Designing a minibinder against an Actinomycetes SRPBCC domain-containing protein

A phenylalanine juts from a helix of this Actinomycetes SRPBCC domain-containing protein, flanked by arginines and acidic side chains. Nearby strands add tryptophans and glutamates to the site.

Target sequence: MAEDLLSVSTVVEATPAAVWRVLTDGRSAWWPGMLFEPEVGACLTETWEEDGETLRATGTVVGSDALRRLDFVWSEPHWHGTLAVSIRLASVGSGTEVTVIEQGFTSIDAPSTLLAEHVAGWRFHLDRLVQALRNPNRIPD

Starting 64-residue binder: MKYPYIIEFYEGDDHIEVRAPKDLSDREYARIYYDVEQYLEKNGRKPISVTVKDGLIIVIFKEN

Backbone model:
Amino acid sequence: MAEDLLSVSTVVEATPAAVWRVLTDGRSAWWPGMLFEPEVGACLTETWEEDGETLRATGTVVGSDALRRLDFVWSEPHWHGTLAVSIRLASVGSGTEVTVIEQGFTSIDAPSTLLAEHVAGWRFHLDRLVQALRNPNRIPD
Amino acid sequence: MKYPYIIEFYEGDDHIEVRAPKDLSDREYARIYYDVEQYLEKNGRKPISVTVKDGLIIVIFKEN
């Protein structure tokens, strides 16, 4: 168990302002179960169904620098602590690089697969964000 | 795949299709994607993109 941190990134053909809007006000289009206001101190909840049960992650927004960075901490009932997430935007050419950094896996005594599961989960969600930026008025479901 | 509700699995030359119920949560679809990613990686392949529409998960991949 040497890994405490993951980093996943993608580049989208959109301005940082467009990405920020979809990440905050437009989040229901690509991540409908994730709810929070983009302000420090705001409660964060994610609710989903799994095998007929309603599960929940909870957290707190700890940083919000519009067009540049959104930071939160979160936890699930079975973790032994919180993970810290930073979503960062940077202009690259005509687009924006979106980087997700999540850390704290060794501090919560995470199962050996959790980091790899979260890498896949972040790639999944980032691909959905890219799709939402391509079709901002459409919801796939 | 270990999900009891996966309906169909198809592996083509450059993509995988997984048919699942249309009303799964984002976490459940992401978990299916994780399993596909693990399968691809084990077989020397790298996922490029994932889409989900009407319960159909399509993962495009390439050879490593």
């Amino acid at each position: 168990m040497a890994e405490d941190l993951l980093s996943v990134s993608t580049v989208v053909e959109a301005t940082p302002a467009a990405v920020w809007r979809v990440l905050t006000d437009g989040r229901s289009a690509w991540w409908p179960g994730m709810l929070f206001e983009p302000e420090v101190g705001a409660c964060l909840t994610e609710t989903w169904e799994e095998d007929g049960e309603t599960l929940r992650a909870t957290g707190t927004v700890v940083g919000s620098d519009a067009l540049r960075r959104l930071d939160f901490v979160w936890s699930e009932p079975h973790w032994h602590g919180t993970l810290a997430v930073s979503i960062r935007l940077a202009s690259v050419g005509s687009g924006t690089e979106v980087t997700v950094i999540e850390q704290g896996f060794t501090s919560i005594d995470a199962p050996s697969t959790l980091l790899a599961e979260h890498v896949a989960g972040w790639r999944f969600h980032l691909d959905r964000l890219v799709q939402a930026l391509r079709n901002p008025n459409r919801i796939p479901d | 795949m270990k999900y009891p509700y996966i309906i169909e699995f198809y592996e083509g030359d450059d993509h995988i299709e997984v048919r699942a119920p249309k009303d799964l949560s984002d976490r459940e679809y992401a978990r299916i994607y994780y399993d596909v990613e693990q399968y691809l990686e084990k077989n020397g392949r790298k996922p490029i993109s994932v889409t989900v529409k009407d319960g159909l998960i399509i993962v495009i991949f390439k050879e490593n």

The binder meets this site mainly through its first helix and third strand. Every structure and change in binding described here is predicted, and none is measured. Mutations are always in the binder, and each variant is compared with the current lead, initially the starting design.

1. This variant has asparagine in place of Ile48, a third-strand residue with no stable target contact. Adding it should make binding weaker. The model cannot place the variant reliably. No lost contact explains this, though isoleucine may support the binder's own fold.

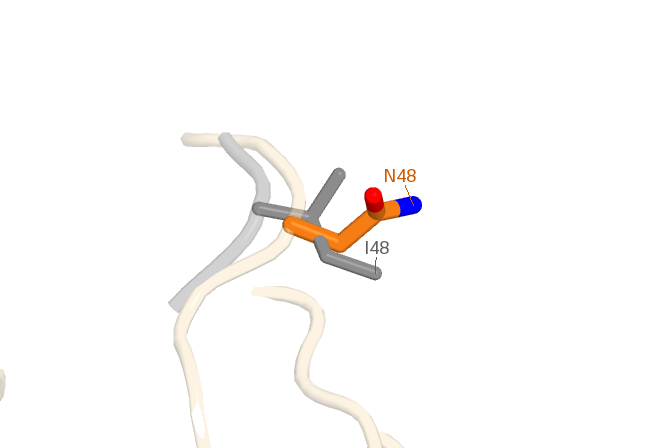
Asparagine in place of Ile48, overlaid on the earlier pose with no target residue near enough to draw; close-ups show old side chains gray, new ones orange and target residues blue. The close-ups each come from a single predicted structure, whose polar contacts are dashed; the description keeps to bonds found in a majority of the models.

2. Next comes valine in place of Ser49, which only grazes the target's Asp127. Engineered into the current lead, the mutation is predicted to loosen binding greatly. The pose becomes uncertain, and so slight an original contact offers little explanation.

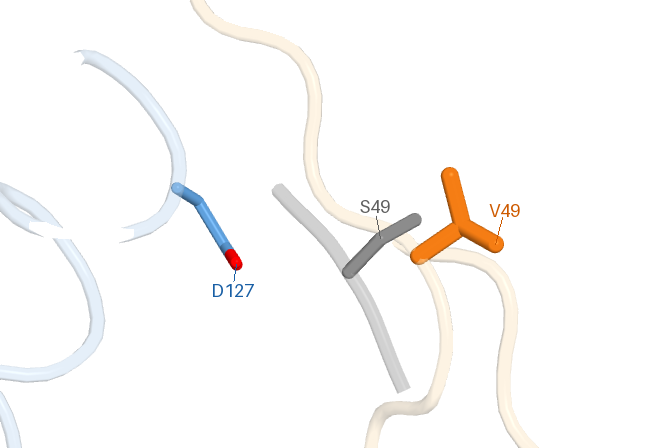
Valine in place of Ser49, overlaid on the earlier pose, with target Asp127.

3. This variant combines lysine in place of Arg31, which forms a salt bridge from the first helix to target Glu117, with phenylalanine in place of Val52, which rests on target Phe124. With both, predicted binding weakens. No dependable pose emerges. Lysine's shorter reach or the ring's bulk could be responsible.

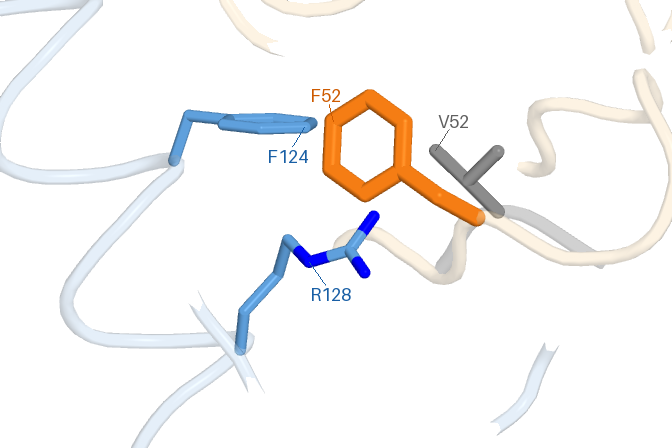
Phenylalanine in place of Val52, overlaid on the earlier pose, with target Phe124 and Arg128.

4. Here the mutation is leucine in place of Val52, the third-strand neighbor of target Phe124. In this model, it appears to leave the binder much better at binding. Leucine lies against target Arg128 instead, and the binder's Asp26 gains a hydrogen bond to the backbone of target Gly33. The longer side chain probably reaches the arginine's nonpolar stem and helps the binder settle. This becomes the current lead.

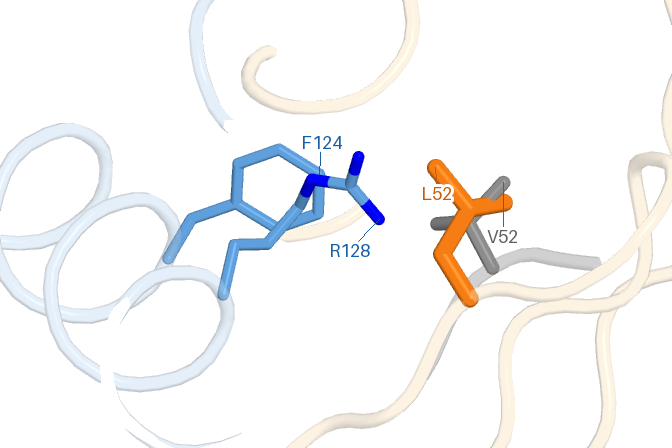
Leucine in place of Val52, with target Phe124 and Arg128.

5. Threonine goes in place of Tyr34, whose ring extends from the first helix over target Ala116, Glu117 and Ala120. The mutation appears to impair predicted binding severely. The binder's placement is now unclear. Small alanines leave room for a broad ring, and threonine probably cannot cover that surface.

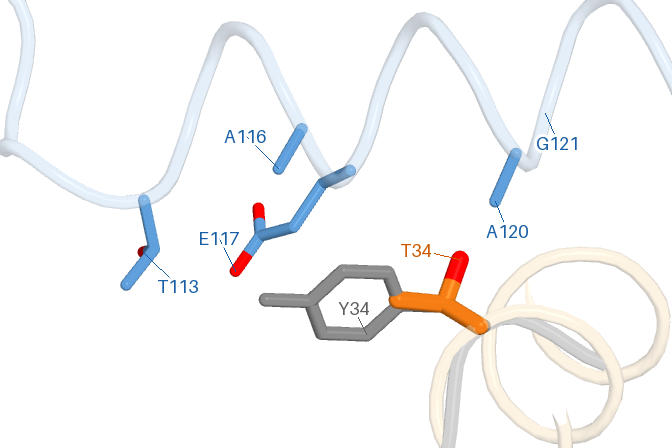
Threonine in place of Tyr34, overlaid on the earlier pose, with target Ala116, Glu117 and Ala120.

6. This variant has lysine in place of Glu28, which touches target Glu49, and glutamate in place of Leu52, which lies against target Arg128. Adding the pair should make binding much weaker. Lys28 touches target Glu50, while Glu52 meets Phe124 and forms a salt bridge with Arg128. However, the binder's Asp26 loses target Trp31, Pro32 and Gly33. The new charge pairing apparently fails to compensate, although neither mutation can be singled out.

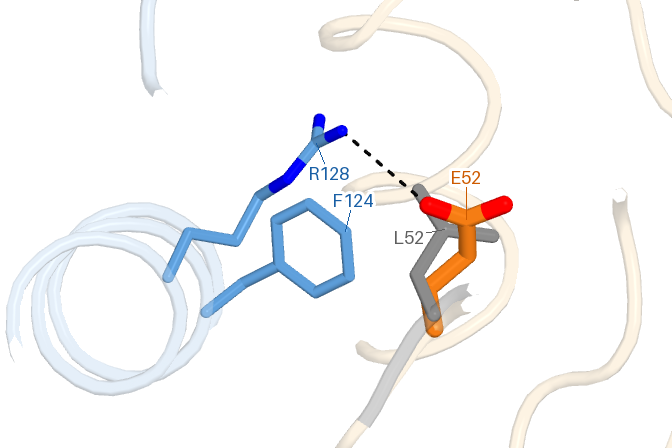
Glutamate in place of Leu52, with target Phe124 and Arg128.

7. Tryptophan goes in place of Arg27, a first-helix residue that lies against target Trp48 and Glu46 and forms salt bridges with Glu46 and Glu76. Engineered into the current lead, it is expected to loosen binding sharply. The model finds no convincing pose. A neutral ring cannot balance the glutamates' charge, which likely matters here.

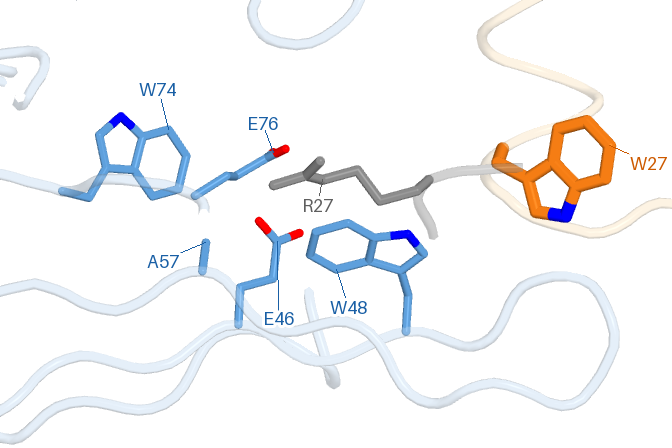
Tryptophan in place of Arg27, with target Glu46, Trp48 and Glu76.

8. This variant pairs valine in place of Ala30 with alanine in place of Val50. Both old residues touch target Phe124, and Val50 also meets Asp127 through packing and a backbone hydrogen bond. With these mutations, computed binding weakens greatly. The arrangement of the complex is unresolved. Crowding from the helix, a gap beside the strand, or both might spoil the fit around Phe124.

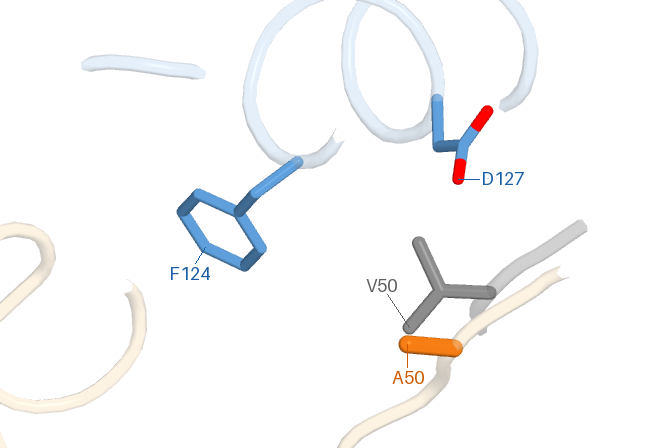
Alanine in place of Val50, with target Phe124 and Asp127.

9. Valine goes in place of Glu37, which touches target Ala120 and forms a salt bridge with Arg123, and aspartate in place of Lys53, which has no lasting target contact. In this model, the pair appears to leave the binder better at binding. Neither new residue holds a steady contact, but the binder's Tyr33 now meets Arg123, and the backbone of its Leu52 hydrogen-bonds to Arg128. The benefit may be indirect and cannot be assigned to either mutation. Both carry forward.

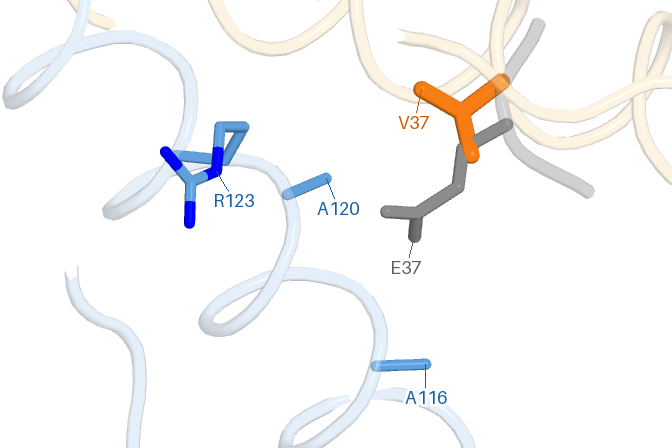
Valine in place of Glu37, with target Ala116, Ala120 and Arg123.

10. This variant has tyrosine in place of Arg27, the partner of target Glu46, Trp48 and Glu76. The mutation appears to impair modelled binding severely. No trustworthy pose results. Tyrosine can donate a hydrogen bond, but that is probably a poor substitute for a positive charge.

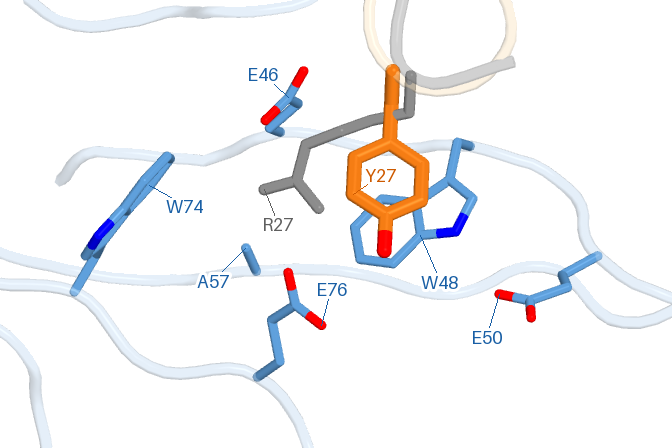
Tyrosine in place of Arg27, with target Glu46, Trp48 and Glu76.

11. Valine goes in place of Arg27, which bridges target Glu46 and Glu76 beside Trp48. Adding it should make binding much weaker. The model again cannot settle on a placement. Since a small side chain fails too, bulk alone seems unlikely to explain the aromatic results.

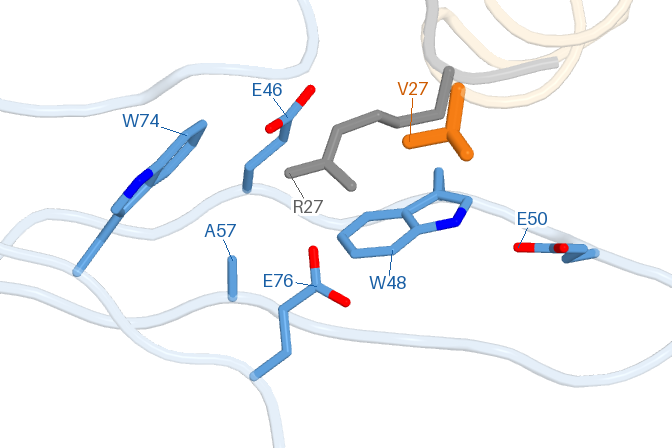
Valine in place of Arg27, overlaid on the earlier pose, with target Glu46, Trp48 and Glu76.

12. Next is threonine in place of Val50, which touches target Phe124 and Asp127 and makes a backbone hydrogen bond to the latter. Engineered into the current lead, the mutation is predicted to tighten binding. Threonine keeps those contacts and adds a hydrogen bond to Asp127, while the binder's Asp53 gains one to target Gln131. Valine's branched shape with a hydroxyl likely suits this border between ring and acid. This becomes the current lead.

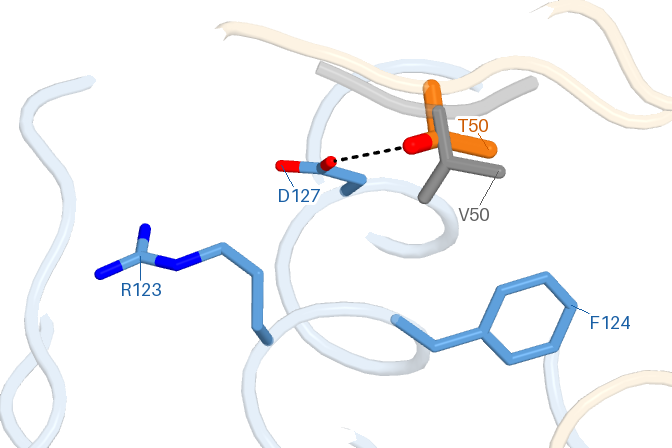
Threonine in place of Val50, with target Arg123, Phe124 and Asp127.

13. Asparagine goes in place of Arg27, which rests on target Trp48 and pairs with Glu46 and Glu76. With it, predicted binding weakens drastically. The binder has no well-defined position. Polarity alone seems insufficient without arginine's length and charge.

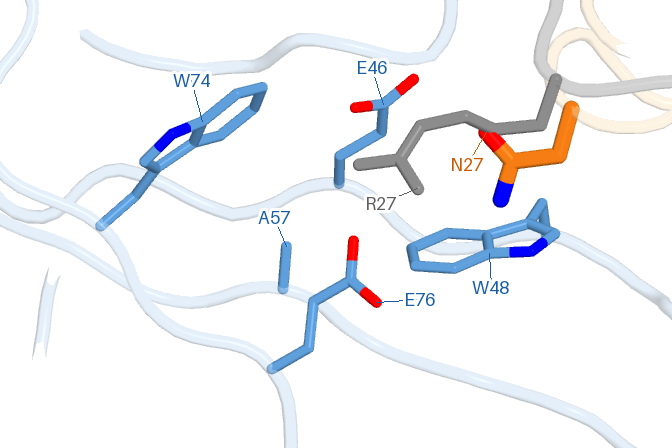
Asparagine in place of Arg27, overlaid on the earlier pose, with target Glu46, Trp48 and Glu76.

14. This variant has leucine in place of Tyr33, which covers target Ala120, Arg123 and Phe124, and tyrosine in place of Leu52, which lies against Arg128 and makes backbone hydrogen bonds to it and Gln131. In this model, the pair appears to leave the binder far worse at binding. The pose is unreliable. Lost coverage at 33 or crowding at 52 could explain it. Both variants with a ring at 52 fare poorly, but each carries another mutation.

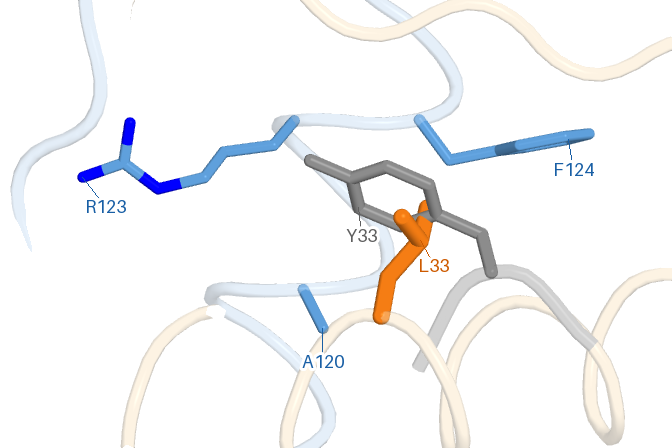
Leucine in place of Tyr33, with target Ala120, Arg123 and Phe124.

15. Glutamine goes in place of Arg31, the salt-bridge partner of target Glu117. The mutation appears to impair computed binding greatly. Glutamine finds no lasting partner. The binder's Leu52 gains contact with target Phe124, but Thr50 and Asp53 lose hydrogen bonds to target Asp127 and Gln131. The salt bridge may therefore help position the whole binder.

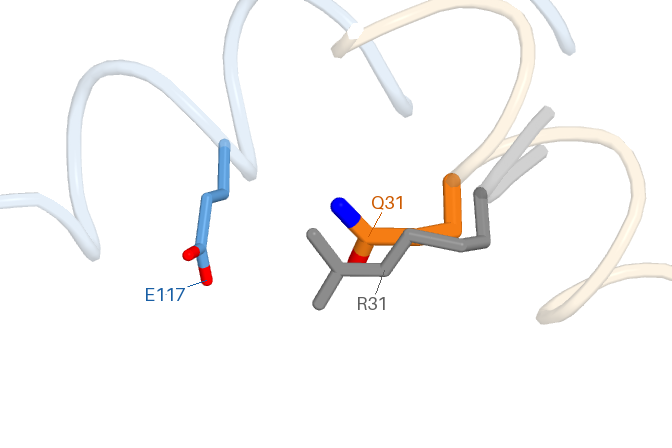
Glutamine in place of Arg31, with target Glu117.

16. This variant has asparagine in place of Arg31, which pairs with target Glu117. Adding it should make binding weaker. Asparagine merely brushes target Glu50, and the binder's Ser25 gains a hydrogen bond to the backbone of target Glu49. The missing salt bridge is the likely cost, though why asparagine loses less than glutamine is unclear.

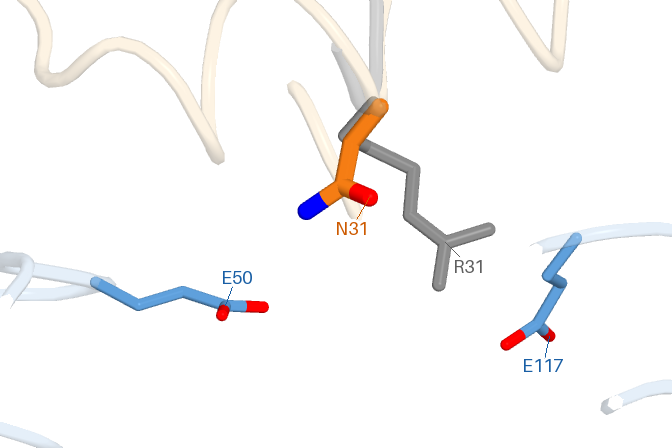
Asparagine in place of Arg31, with target Glu50 and Glu117.

17. Histidine goes in place of Arg27, the partner of target Glu46, Trp48 and Glu76, and glutamate in place of Asp53, which hydrogen-bonds to target Gln131. Engineered into the current lead, the pair is expected to loosen binding greatly. Histidine touches Trp48 and hydrogen-bonds to Glu46 but forms neither salt bridge, while Glu53 only skims target Gln131 and Arg138. Lost charge at 27 fits the earlier variants, though the change at 53 may contribute.

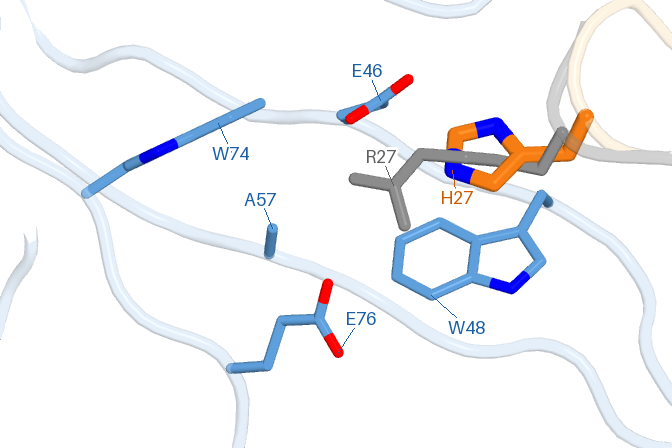
Histidine in place of Arg27, with target Glu46, Trp48 and Glu76.

The best design is variant 12, which carries valine in place of Glu37, threonine in place of Val50, leucine in place of Val52 and aspartate in place of Lys53. It is predicted to bind far better than the starting design, with a confidently modelled interface.

Final sequence: MKYPYIIEFYEGDDHIEVRAPKDLSDREYARIYYDVVQYLEKNGRKPISTTLDDGLIIVIFKEN

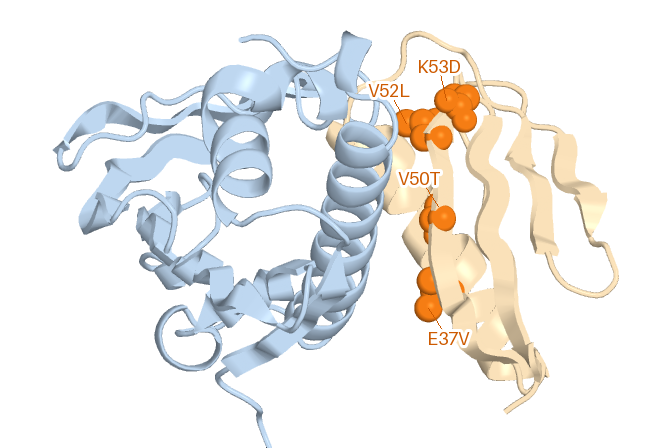
The whole final complex, with the target pale blue, the binder pale orange and side chains that differ from the start as orange spheres.

On the binder's first helix, the predictions favor arginine at 27, against target Glu46, Glu76 and Trp48, and at 31, facing target Glu117. They also favor tyrosine at 34 over the target's alanines. The binder's Tyr29, Ala30 and Tyr33 surround target Phe124, and its Asp26 meets the target loop at Gly33, though none is tested alone.

On the third strand, they favor a small, branched hydrogen-bond donor at 50 for target Asp127, and a medium aliphatic side chain at 52 for target Arg128. Valine at 37 and aspartate at 53 are supported as a pair.

The predictions argue against replacing either arginine, shrinking Tyr34, or putting asparagine at 48 or valine at 49. Rings or a negative charge at 52 also look unpromising, on the weaker evidence of paired mutations.